Side-chain substitutions in an antibody Fv modelled against a DUF1858 protein

The target is a DUF1858 domain-containing protein from Bacillota: MHKKIDLDDSVYKLCTLHPELKAVMKDAGFQNITKPGMLETAGRIMTIPKGARMMQIEWNHVLDILKAHGFDPVWKGEKQ

The starting antibody Fv is: VH: QITLKESGPTLVKPTQTLTLTCTVSGFSLEEYAVHWIRQPPGKALEWLGVIIGDRIKVYNAAFMSRLTITKDNSKNQVVLTMNNMDPVDTATYYCARDLLSGWDFDYWGQGTLVTVSS VL: DIQMTQSPSSLSASVGDRVTITCKASQDIHIWLAWYQQKPGKAPKLLIYDASNRARGVPDRFSGSGYGTDFTFTISSLQPEDIATYFCQQDKKLPLTFGQGTKLEIK

This is the structural model for those sequences.
């Protein structure tokens, strides 16, 4: 069973929809995600792809970790 | 309608501190980051920095000793402070909103030319 | 810092011509490159992001391609309103850095 996550959504929204994602992202290298208040502030502005580039985490590594934990990362498309 | 507008002094003397305010409309500073970028006359754009959320401030190392970026979400304002201005800092200063999927800028202010001369 | 080098620095072309501008990064930036158009006295306008995706509302005559360190921006049929300076920008790594620009003129 794959849990679809939209890569255009903020980290805050994704972790609200999938509470287990927070720990998965920390394991992938997003070390700051568990700091108090960080998800509610910076997490509303950040997406997984932008965060990976800021933290210099290889994109394929992020994808591999997400898929290994039962997530199906997708791009839902353009903003209108 | 998404807009950004830079305001502040257009003439500054060397050694003085520049303060510029970016006022935004049509989006929330809680959901999008706003960056400061400048363009010296006839030269390439130079990225200055960004504030992400409440606490993450990222500055270009070339300017970081003189640069402070702050924001007030309730006033829709992002403020640039740059100390110890020099004639080489003469440039058009822009604020710009990043694109949702990357560090690319989909909306820019009109820019404000700041001249530093004695 | 990642340096972005554009070529040529300027060019003149006729309406209807195919125009090509290149941008080279000093290190691998994968696809994380954008192209901007800037008209005199105006802020840059985003045309292309992630090397090849047109921004919303950008005409089909504008395109981009490339991967790694070598990137190309193309205008398939130059129009009079395309007079501008064009810049590349990498967004792989902070600080964000920009090419010096290519000034495009119509003959």

The site combines a nonpolar patch, formed by target Met38, Ala42, Ile45 and Met46, with a helical stretch bearing Lys50, Arg53 and Met54. The antibody's CDR-H2 covers the patch and CDR-H3 lies against the helix, while VH Asp98 and VL Asp91 form salt bridges with target Lys50 and Arg53, respectively.

Antibody residues are marked VH or VL, and unmarked residues belong to the target; numbering runs sequentially along each chain. All structures and binding effects described here are computed predictions, not measurements. Each mutant is built on and compared with the template, the best design so far.

VH G102W replaces a CDR-H3 glycine that grazes Lys50 and Arg53. The mutant's predicted affinity sinks far below the template's. No reliable bound pose emerges; the loop may lack room for an indole or need glycine's backbone freedom.

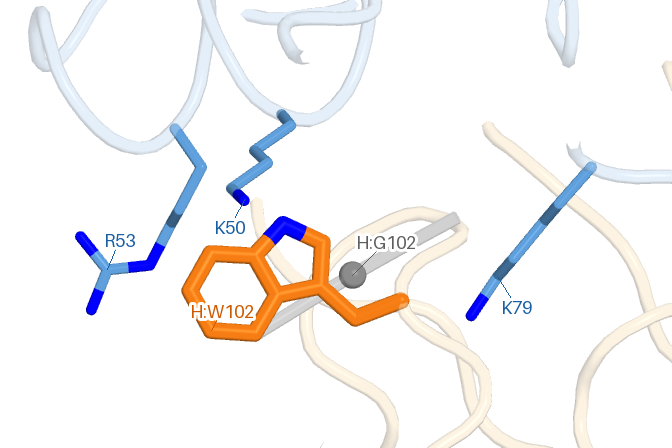
VH G102W near Lys50, Arg53 and Lys79, with the old residue gray, the new one orange and target residues blue. In every panel, a dashed line is a polar contact in that particular model; the text follows the consensus of the predictions, so the two can differ.

VH I52F alters a CDR-H2 isoleucine resting against Ala42, Ile45 and Met46. In terms of predicted binding, this is a large step backward. The complex cannot be modelled with confidence, perhaps because a rigid ring fits poorly where a branched aliphatic chain sits.

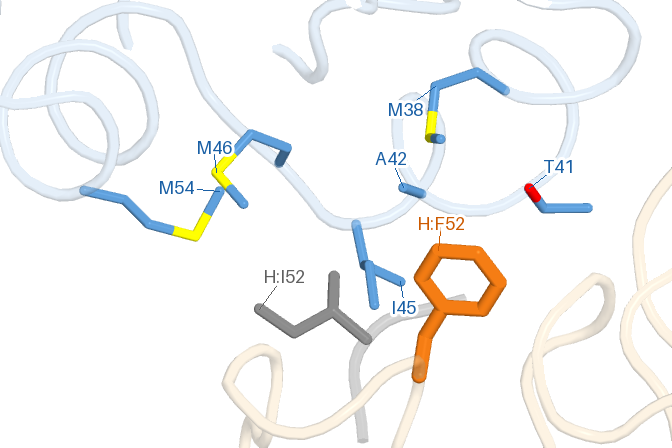
VH I52F beside Ala42, Ile45, Met46 and Met54.

VH I52M + VH D54Y changes the same isoleucine along with an aspartate that leans on Thr41. Should both substitutions be made, recognition is expected to deteriorate sharply. The pose is again uncertain. Methionine, like phenylalanine, lacks isoleucine's compact branched shape, but the bulky tyrosine could equally be responsible.

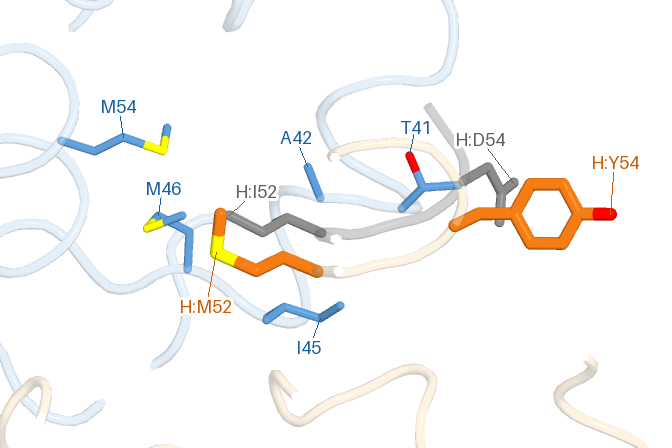
VH I52M + VH D54Y laid onto the template's pose, near Thr41, Ala42, Ile45 and Met46.

VH E30D + VH G53T shortens a CDR-H1 glutamate that brushes Thr41, Arg44 and Ile45, and replaces a CDR-H2 glycine that skims Thr41, Ala42 and Ile45. Predicted affinity rises far above the template's, and the mutant becomes the new template. VH Thr53 settles against Thr41 and Ala42, while VH Asp30 stays peripheral. Elsewhere, VH Trp103 gains a hydrogen bond to the Lys50 backbone and VL Trp32 reaches Trp59, although VH Asp54 leaves Thr41 and VH Arg55 loses its hydrogen bond to the Pro36 backbone. Threonine plausibly fills a small gap, but its contribution cannot be separated from the aspartate's.

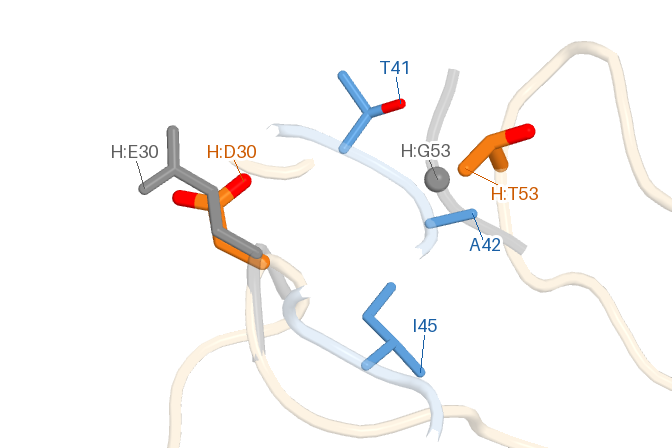
VH E30D + VH G53T with Thr41, Ala42 and Ile45.

VH A33L + VL K92Y changes residues in slight contact with Ile45 and Arg53, respectively. For modelled binding, the pair is a major setback. VH Leu33 presses on Ile45, and VL Tyr92 only grazes Arg53 and Gln56. VH Ile52 meanwhile trades Ala42 and Ile45 for Met54, suggesting that the leucine crowds it off the patch, though the tyrosine may also contribute.

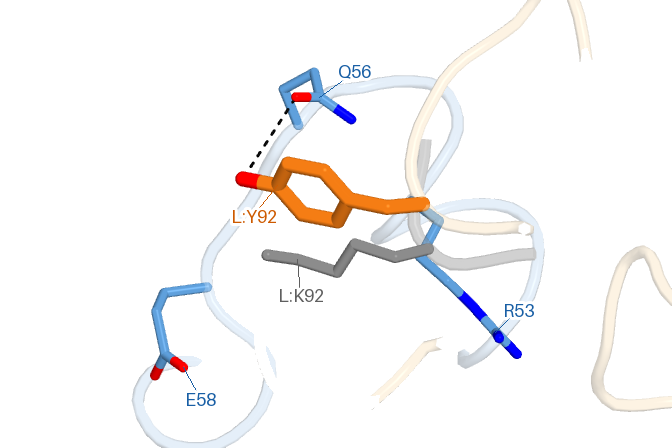
VL K92Y near Arg53, Gln56 and Glu58.

VH T53M + VL K93N replaces the threonine lying against Thr41 and Ala42 and a CDR-L3 lysine that just reaches Gln56. With these substitutions, recognition is predicted to deteriorate greatly. No dependable pose results. If methionine is the cause, VH position 53 has room for a short side chain but not a long one.

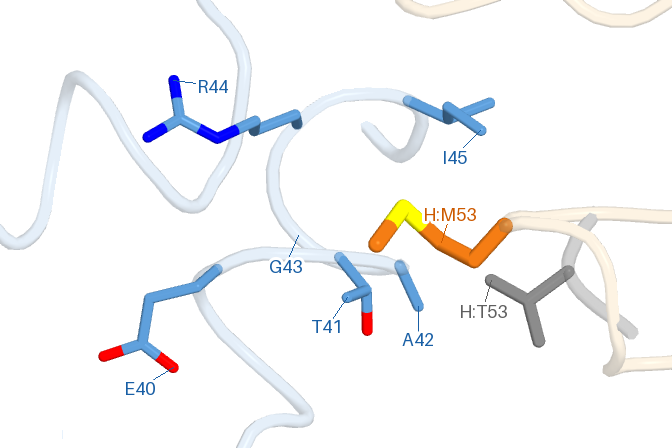
VH T53M laid onto the template's pose, near Thr41, Ala42, Arg44 and Ile45.

VH E31D + VH L99R alters a glutamate at the edge of Arg44 and Ile45 and a CDR-H3 leucine whose backbone hydrogen-bonds to Lys50. Computed affinity stays about level, and the template is retained. VH Asp31 forms a salt bridge with Arg44, VH Arg99 keeps the backbone bond, and VH Ser101 gains contact with Pro49 and a hydrogen bond to the Leu7 backbone. These additions bring no evident benefit, possibly because removing water from polar groups offsets their pairing.

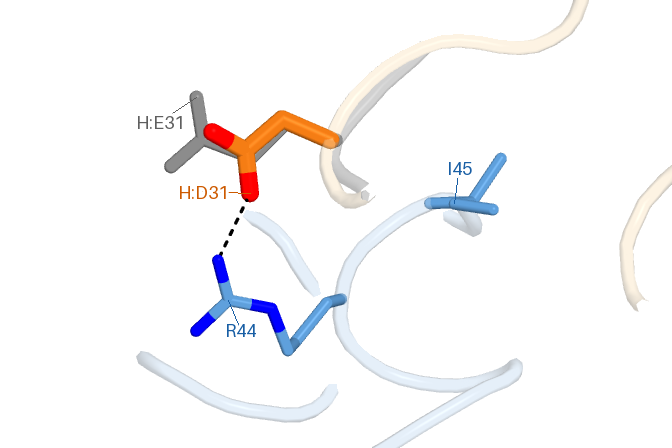
VH E31D beside Arg44 and Ile45.

VH W103G removes an indole that lies against Met46, Lys50, Arg53 and Met54 and hydrogen-bonds to the Lys50 backbone. In predicted binding, this is a long step backward. The mutant has no trustworthy pose, consistent with the loss of an anchor that supplies both a broad nonpolar surface and a hydrogen-bond donor.

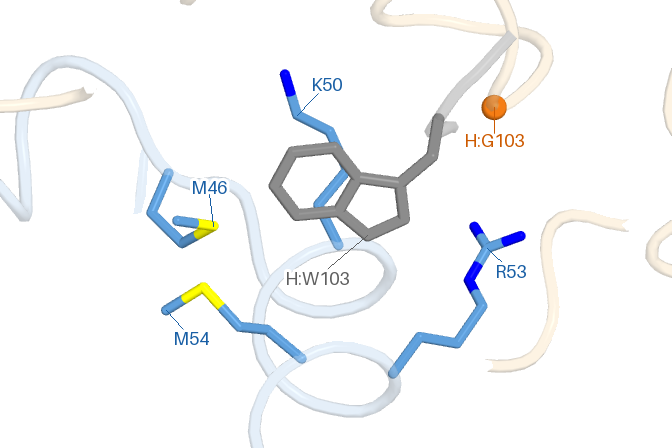
VH W103G laid onto the template's pose, among Met46, Lys50, Arg53 and Met54.

VH L99R + VH L100V replaces adjacent leucines whose backbones bond to Lys50 and Thr47, respectively; the second also contacts Asp8 and Glu78. Should both be made, recognition is expected to improve, and the pair is carried forward. Both backbone bonds persist. VH Arg99 forms a salt bridge with Glu78, VH Val100 stays against Asp8 and adds a backbone bond to Glu78, and VH Ser101 bonds to the Leu7 backbone. Since the arginine brings no net gain alongside VH E31D, the smaller valine may help seat the loop, alone or in concert with it.

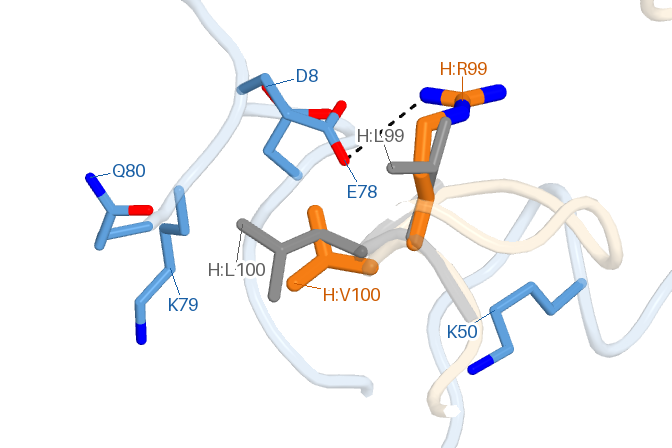
VH L99R + VH L100V with Asp8, Lys50, Glu78 and Lys79.

VL K93Q neutralizes a lysine that now rests on Gln56. The mutant's predicted affinity remains close to the template's, and it is not adopted. The glutamine only brushes Arg53 and Gln56, so neither the lysine's charge nor its closer contact appears essential.

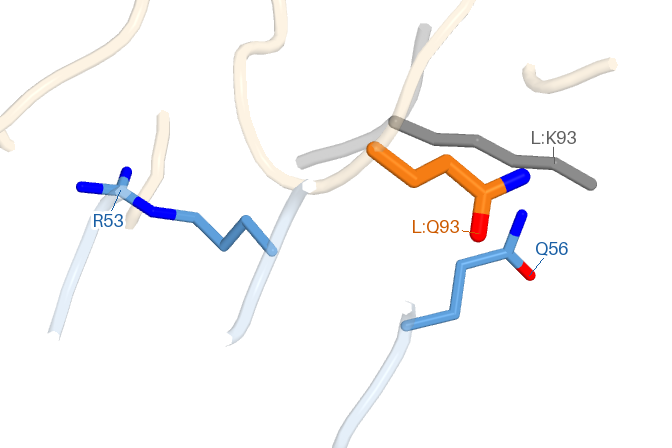
VL K93Q beside Arg53 and Gln56.

VH S101L + VL W32Y replaces a serine that touches Pro49 and Trp75 and hydrogen-bonds to Asp8, the Leu7 backbone and, through its own backbone, Arg53. The CDR-L1 tryptophan lies against Arg53 and Trp59. In terms of modelled binding, the pair is a severe loss. No pose is well defined. Leucine lacks the serine's hydroxyl and tyrosine offers less ring surface than tryptophan; either could matter.

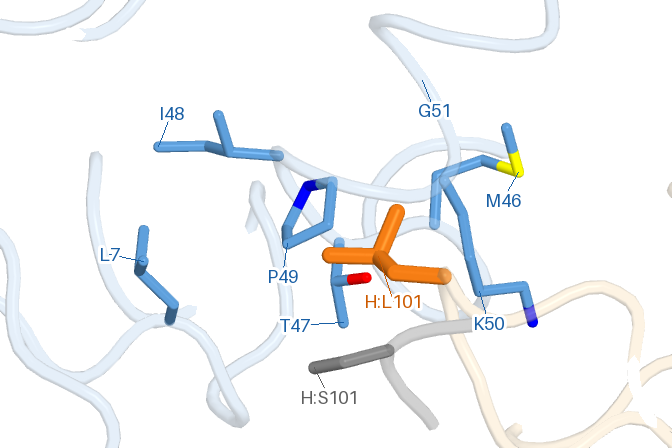
VH S101L laid onto the template's pose, near Leu7, Thr47, Pro49 and Lys50.

VL L94F changes a CDR-L3 leucine with no lasting target contact. With this substitution, recognition is predicted to improve, and the mutant becomes the template. VL Phe94 reaches Met54, which VH Ile52 now touches as well. The larger ring probably helps enclose the methionine, whose sulfur-containing side chain pairs well with aromatics.

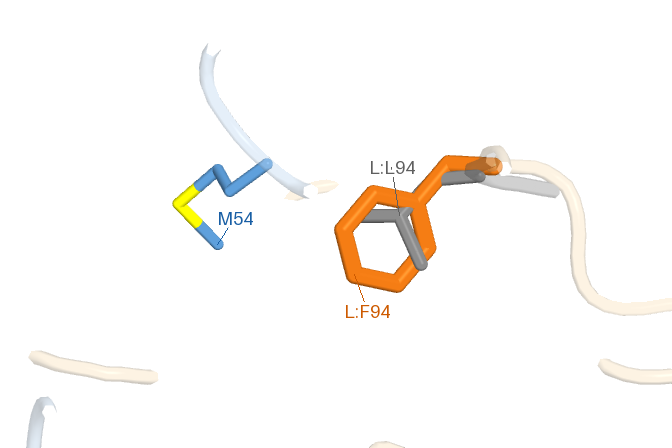
VL L94F beside Met54.

VH S101L + VH W103R replaces both the serine bonded to Leu7, Asp8 and Arg53 and the tryptophan covering Met46, Lys50 and Met54. Computed affinity falls far below the template's. The bound arrangement is unresolved. Losing the hydroxyl and the indole, while adding positive charge near Lys50 and Arg53, offers several possible causes.

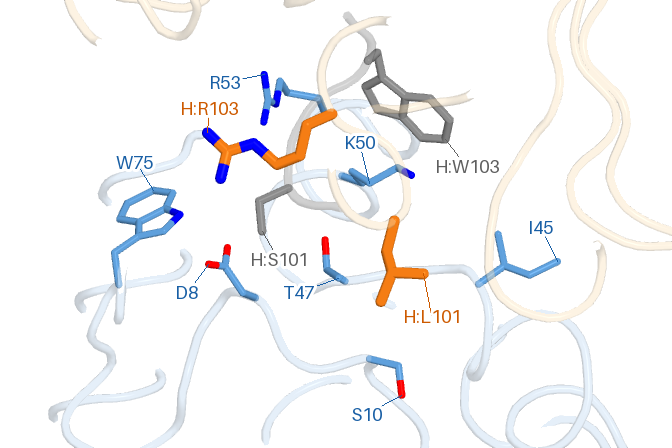
VH S101L + VH W103R laid onto the template's pose, near Asp8, Thr47, Lys50 and Arg53.

VL Y49H + VL N53S alters a framework tyrosine touching Gln80 and a CDR-L2 asparagine without a stable partner on the target. For predicted binding, this is neither a gain nor a loss, and the template stands. Neither new residue holds a target contact, which suggests that the interaction with the terminal Gln80 is dispensable.

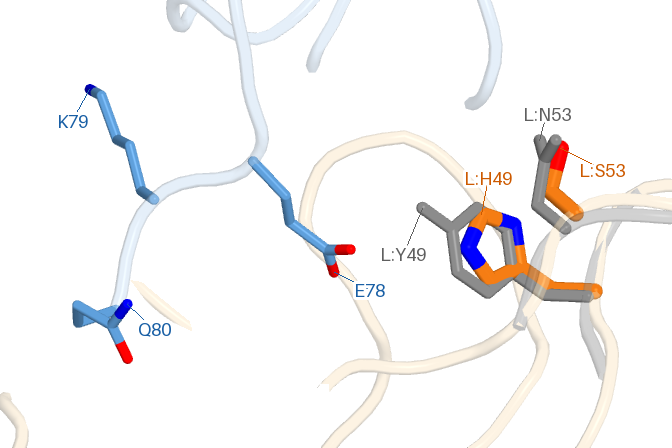
VL Y49H + VL N53S near Glu78, Lys79 and Gln80.

VH S101Y + VL R56T changes the hydrogen-bonded serine beside Pro49 and an arginine that grazes Gln80. Should both be made, recognition is expected to deteriorate severely. The pose shifts: VH Tyr101 lies on Ala42, Ile45, Met46 and Met54, VH Ile52 loses Met54, and VL Thr56 has no consistent contact. The tyrosine probably cannot fit the serine's polar niche, although no mutant changes this serine alone.

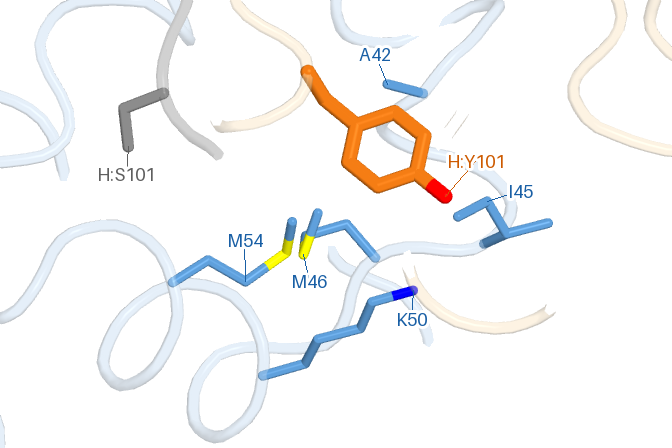
VH S101Y with the template laid onto the new pose, near Ala42, Ile45, Met46 and Met54.

The best design overall carries VH E30D + VH G53T + VH L99R + VH L100V + VL L94F. Its interface is modelled with confidence, and its predicted binding is far better than the starting Fv's. Its sequence is: VH: QITLKESGPTLVKPTQTLTLTCTVSGFSLDEYAVHWIRQPPGKALEWLGVIITDRIKVYNAAFMSRLTITKDNSKNQVVLTMNNMDPVDTATYYCARDRVSGWDFDYWGQGTLVTVSS VL: DIQMTQSPSSLSASVGDRVTITCKASQDIHIWLAWYQQKPGKAPKLLIYDASNRARGVPDRFSGSGYGTDFTFTISSLQPEDIATYFCQQDKKFPLTFGQGTKLEIK

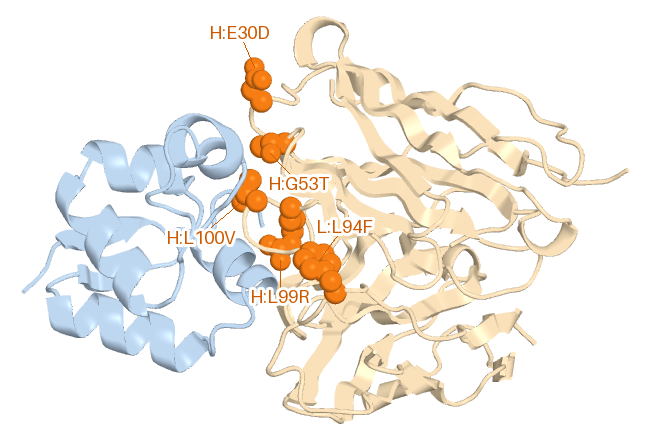
The final complex, with the target pale blue, the Fv pale orange and side chains that differ from the start as orange spheres.

The predictions favor closely fitted side chains on this target's nonpolar patch: branched aliphatic VH Ile52 over Ala42, Ile45 and Met46, short VH Thr53 against Thr41 and Ala42, and VH Ile56, never varied here, on Met38. Aromatic rings suit the neighboring surface, with VH Trp103 and VL Phe94 around Met54 and VL Trp32 on Arg53 and Trp59. Two unvaried acidic residues, VH Asp98 and VL Asp91, complement Lys50 and Arg53.

CDR-H3 fares best with compact VH Val100, small, polar VH Ser101 and VH Gly102, in a loop that makes many of its hydrogen bonds through the backbone. VH Arg99 keeps such a bond to Lys50, though its Glu78 salt bridge does not persist in the final model. The predictions argue against removing VH Trp103 or placing large rings at VH positions 52 and 102, and, on the weaker evidence of paired substitutions, against bulky residues at VH positions 33, 53 and 101. Contacts at the rim, with Arg44, Gln56 and Gln80, appear to count for little.